# Side-chain replacements in a nanobody against RimM

The target is the 16S rRNA processing protein RimM from Streptococcus.

Target sequence: MSYGDIKKELKQLCENGWDASFSYAGQNCAIFPNTSTDFLVSIGDNDYHARSYDELINLDISGKTLVEVISKSTDIQYY

Starting nanobody, numbered sequentially along the chain: DVQLVESGGGLVQPGGSLRLSCAASGRTFIKLAFGWFRQAPGKEREFVVAIRGSRITNDAVSLEGRFTISRDNAKNTVYLQINSLRPEDTAVYYCASGWRPVSGPLSGSETYDYWGQGTLVTVSS

Predicted structure:
Amino acid sequence: MSYGDIKKELKQLCENGWDASFSYAGQNCAIFPNTSTDFLVSIGDNDYHARSYDELINLDISGKTLVEVISKSTDIQYY
Amino acid sequence: DVQLVESGGGLVQPGGSLRLSCAASGRTFIKLAFGWFRQAPGKEREFVVAIRGSRITNDAVSLEGRFTISRDNAKNTVYLQINSLRPEDTAVYYCASGWRPVSGPLSGSETYDYWGQGTLVTVSS
């Protein structure tokens, strides 16, 4: 998937409140919308919080953005 | 580990309503999906209703609309609203929980890793 495709799906996630799951570096990962302004990202054992779409796509995950992490992931699904 | 404690069961008359509660602890509540199951005397445990996330889904309301699940993330509590109670609703009701983004059916008991001890609902005949 391109970075543009990933950003488009993440924007839809923020607007629609979809959960996401994916695998990254052998770790179970997910995005959990709590409210329209509160998103929890779980990368294996580490949690990250974002309050908007812009924060979500620019999260710092050990030196990578969430978009970059998803670009290197497998089995991404939305619910 | 997740600990689940049901409450709110009791004796009710036909046509009445009851709200069951399920208090959850032990892990981050927002990461969990929840289901309600029930077991009537002499019957196998059966699926009632489930909720994955914050969205209302087909799993959040039973086919007849009498059973509705909801969650309060601020209170780490899940509810089962039971309306228009009938004698056949007499059962022990169980709260169950598992990892929220699951691809399998929420109606399957194997989807859930954690179970409460149950709360008895008795509808008088």

All structures and binding effects described here come from computation, not experiment.

## S54->D

Replacing the nanobody's CDR2 residue S54 with aspartate is predicted to weaken binding. The serine hydrogen-bonds to the backbone of target N34, whereas the variant cannot be placed reliably on the target. Aspartate brings a negative charge and normally cannot donate a side-chain hydrogen bond, which may make it a poor partner for this stretch of backbone.

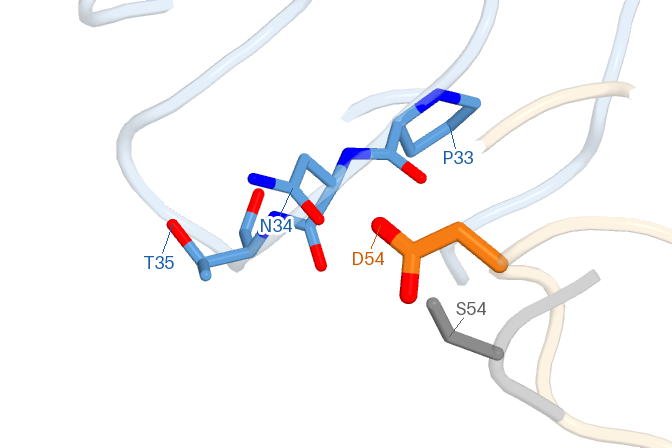
S54->D is laid onto the earlier design's pose near target P33, N34 and T35, with the old side chain gray, the new one orange and target residues blue. The close-ups each come from a single predicted structure, whose polar contacts are dashed; the description keeps to bonds found in a majority of the models.

## R100->Y

With R100->Y in CDR3, predicted affinity falls sharply. The arginine rests against target D19 and F32, forms a salt bridge with D19 and hydrogen-bonds to the backbone of P33. Tyrosine yields no dependable model of the complex. Its ring could in principle lie against F32, but it has no positive charge to offer D19.

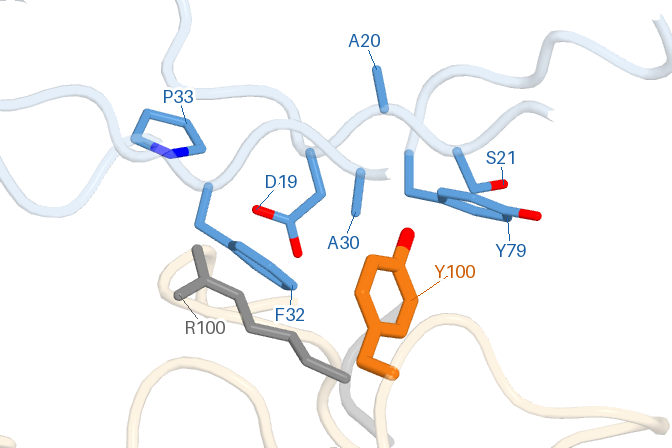
R100->Y is shown with surrounding target residues, including D19, F32 and P33.

## S103->V

The S103->V variant, also in CDR3, scores about level with the template, the best design so far. Serine only grazes target Y79, and valine makes no lasting contact. A hydrophobic side chain seems to have little to gain at this edge of the interface.

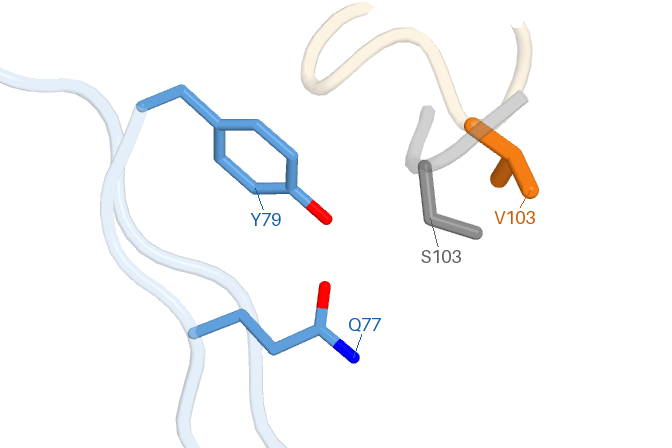
S103->V is shown beside target Q77 and Y79.

## S103->G

Removing the side chain with S103->G leaves predicted affinity essentially unchanged. The faint touch on target Y79 disappears and nothing steady takes its place, suggesting that the serine contributes little.

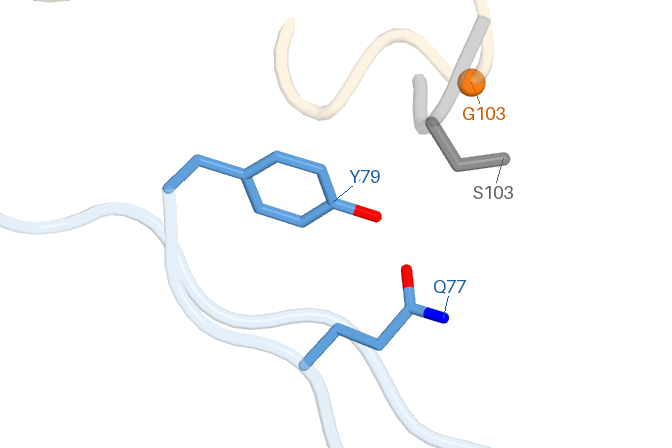
S103->G is shown near target Q77 and Y79.

## R100->K

R100->K is expected to hurt binding, though less than tyrosine at the same position. The variant's placement is uncertain, so there is no assurance that arginine's contacts with target D19, F32 and P33 survive. Lysine keeps the positive charge but lacks the flat guanidinium group, which can donate hydrogen bonds in several directions. Charge appears to be only part of what this site requires.

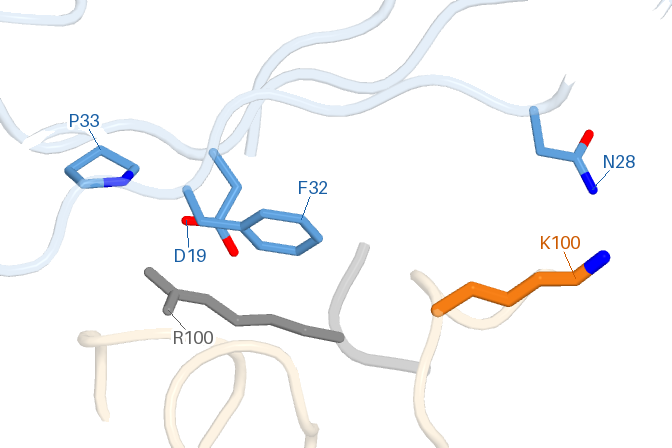
R100->K is laid onto the earlier design's pose, with target D19, N28, F32 and P33.

## S103->R

S103->R is predicted to bind about as well as the template. Where serine merely brushes target Y79, the longer arginine reaches S21 and forms a hydrogen bond. A new bond need not bring a net gain: shedding water and immobilizing a flexible side chain may cost as much as the bond returns.

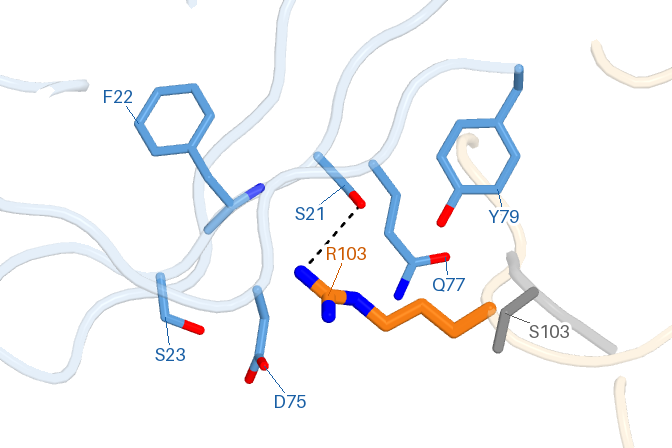
S103->R is shown with nearby target residues, including S21, D75 and Y79.

## S103->P

Predicted affinity rises with S103->P, and this variant becomes the template. Proline gives up serine's slight contact with target Y79 and makes no steady one of its own. Elsewhere, nanobody R100 gains a hydrogen bond to target N34, while nanobody R52 leaves Y79.

Because valine, glycine and arginine make little difference here, the likely explanation is proline's distinctive effect on the backbone. Its ring restricts rotation and may hold CDR3 in a shape that presents R100 well.

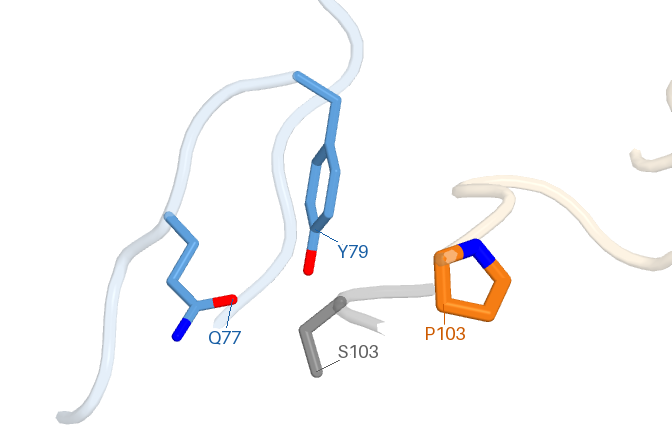
S103->P is shown next to target Q77 and Y79.

## K31->V

In CDR1, K31->V is predicted to weaken binding greatly. The template's lysine lies against target F32 and L40, hydrogen-bonds to S42 and forms a salt bridge with D47. With valine, no convincing bound arrangement emerges. Lysine probably suits this surface because its hydrocarbon stem covers the nonpolar residues while its charged tip meets the polar ones. Valine has neither the reach nor the charge.

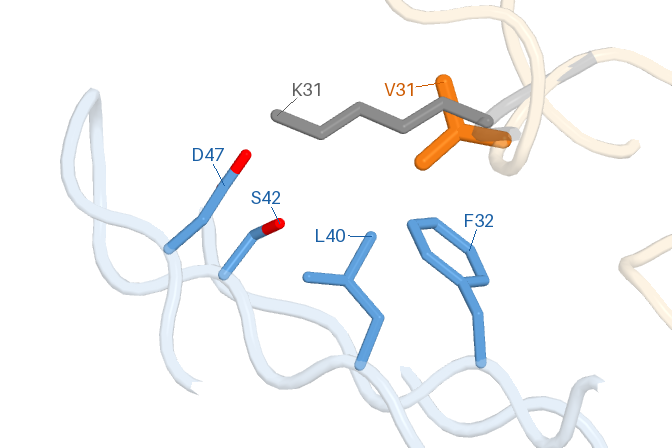
K31->V is laid onto the earlier design's pose, with target F32, L40, S42 and D47.

## R100->M

The R100->M variant scores far below the template, and its position on the target is unresolved. Methionine is long and flexible enough to mimic arginine's stem against target F32. It cannot reproduce the salt bridge to D19 or the hydrogen bonds to N34 and the P33 backbone, which suggests that packing alone is insufficient.

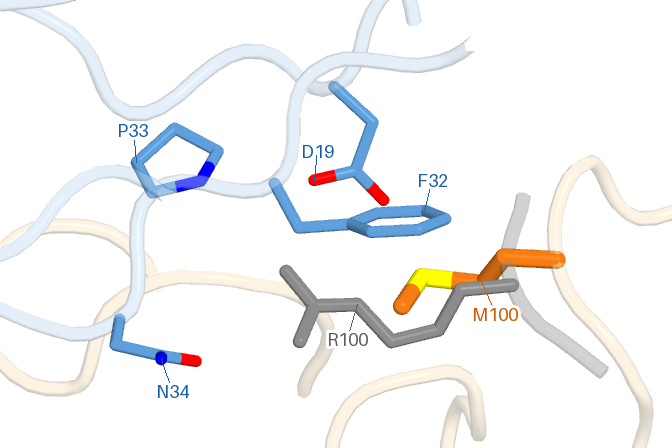
R100->M is shown among target D19, F32, P33 and N34.

## R55->G

R55->G in CDR2 is expected to hurt binding badly. In the current template the arginine leans on target T35, and without it the complex has no well-defined geometry. That modest contact does not readily explain so large an effect. Glycine may also loosen the loop, and losing a positive charge could matter near an acidic surface.

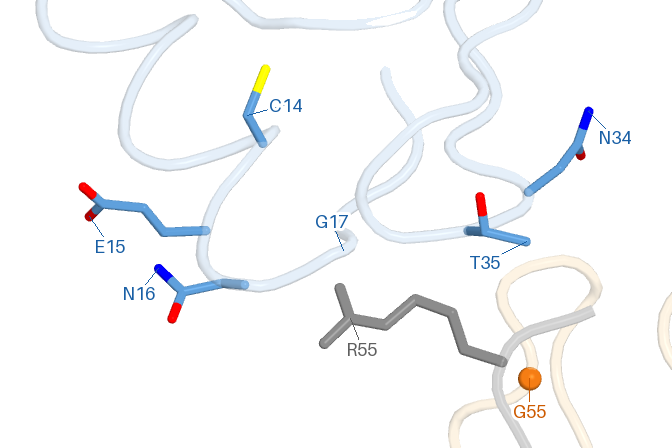
R55->G is shown with neighboring target residues, including G17, N34 and T35.

## R52->S

Shortening a CDR2 side chain with R52->S is predicted to strengthen binding, so the replacement joins P103 in the template. The arginine sits against target D19 without a salt bridge, while serine scarcely reaches it. Nanobody R55 gains a hydrogen bond to the backbone of target Y79. Meanwhile, the hydrogen bonds from nanobody K31 to target S42 and from nanobody S54 to the target N34 backbone are lost.

This exchange of contacts does not clearly account for the gain. One possibility is that a smaller residue relieves crowding near D19, which R100 already engages.

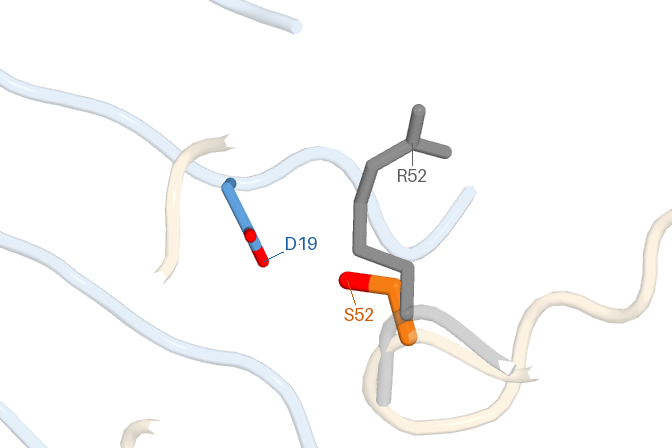
R52->S is shown beside target D19.

## I30->Y

Predicted affinity drops steeply with I30->Y in CDR1. Isoleucine nestles against target N34, but tyrosine contacts L40 instead. Nanobody S54 also picks up a backbone-to-backbone hydrogen bond with target P33 and comes to rest on T35. Despite these new contacts, the large ring may disturb the fit around N34, which also receives a hydrogen bond from R100.

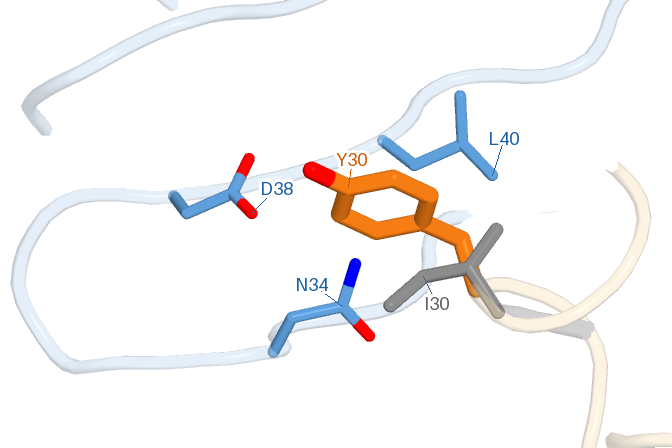
I30->Y is shown with target N34, D38 and L40.

## R100->I

The R100->I variant is predicted to bind much worse than the template, and no trustworthy binding mode is found. A short, branched hydrocarbon cannot supply arginine's salt bridge to target D19 or its hydrogen bonds to P33 and N34. As with tyrosine and methionine, removing the charge brings a large predicted penalty, consistent with R100 acting as an anchor.

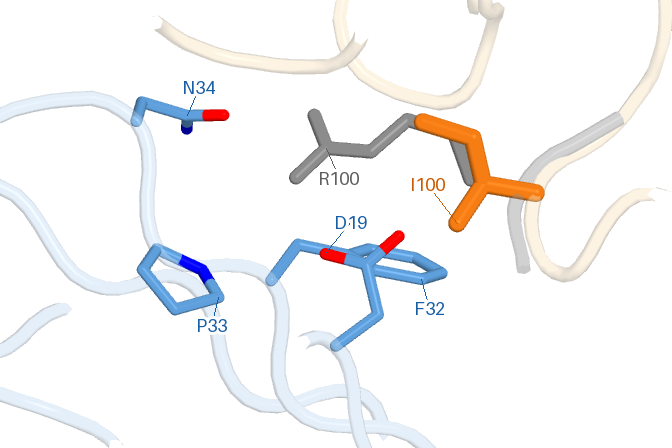
R100->I is laid onto the earlier design's pose, with target D19, F32, P33 and N34.

## S52->Y

S52->Y scores well below the template, a large setback. Serine hardly touches target D19, whereas tyrosine both presses against it and hydrogen-bonds to it. The added contacts would look favorable in isolation, but a bulky neighbor may interfere with the pairing of D19 and nanobody R100. That reading also fits the predicted preference for serine over arginine here.

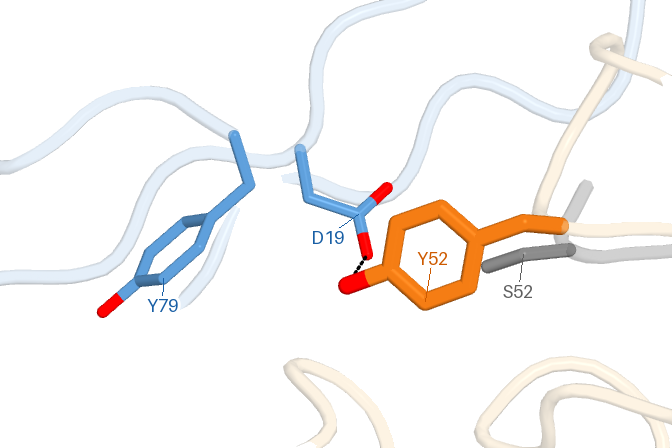
S52->Y is shown near target D19 and Y79.

## I30->L

I30->L is expected to help binding and is carried into the template alongside S52 and P103. Both side chains lie against target N34, so the contacts alone do not explain the improvement. Leucine has the same size as isoleucine but branches farther from the backbone, perhaps giving a closer fit without tyrosine's bulk.

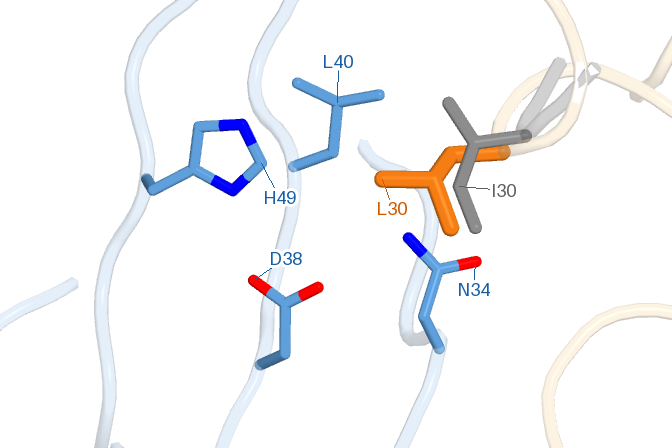
I30->L is shown with target N34, D38, L40 and H49.

## G53->M

With G53->M in CDR2, predicted affinity falls a long way. Glycine lightly touches target P33 and N34, and the methionine variant has no reliable docked position. There may be no room for a large side chain here, or the loop may need a backbone conformation that glycine adopts most easily.

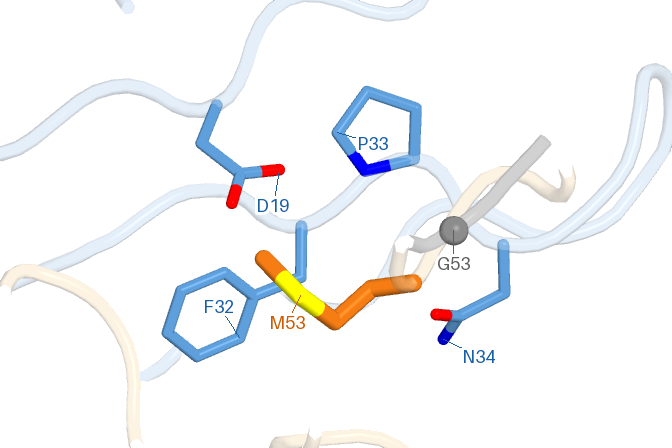
G53->M is laid onto the earlier design's pose, with target D19, F32, P33 and N34.

## The resulting nanobody

The best design combines I30->L, R52->S and S103->P. It is predicted to bind far better than the starting nanobody, and its interface is modelled with confidence.

Final sequence: DVQLVESGGGLVQPGGSLRLSCAASGRTFLKLAFGWFRQAPGKEREFVVAISGSRITNDAVSLEGRFTISRDNAKNTVYLQINSLRPEDTAVYYCASGWRPVPGPLSGSETYDYWGQGTLVTVSS

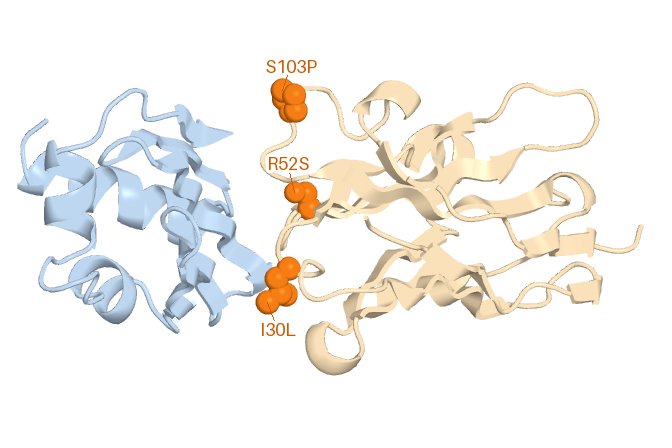
The whole final complex is shown with the target pale blue, the nanobody pale orange and the side chains that differ from the start as orange spheres.

## What this target wants from a binder

The predictions favor long, positively charged side chains on either side of target F32. Nanobody R100 pairs with D19, lies against F32 and hydrogen-bonds to N34 and the P33 backbone, and even lysine substitutes poorly. Nanobody K31 covers F32 and L40 and pairs with D47.

Around these anchors, the models favor keeping nanobody R55, which meets target G17 and the Y79 backbone, and leucine at position 30, against target N34. Nanobody P101 rests on target D19, F32 and Y79, and framework R71 hydrogen-bonds to the N34 backbone, although neither is tested by replacement.

Supporting positions on the nanobody seem to need the right shape more than extra contacts: a small serine at 52, glycine at 53 and a rigid proline at 103. The predictions argue against aromatic bulk at 30 or 52, a large side chain at 53, a negative charge at 54, and uncharged replacements for K31, R55 or R100.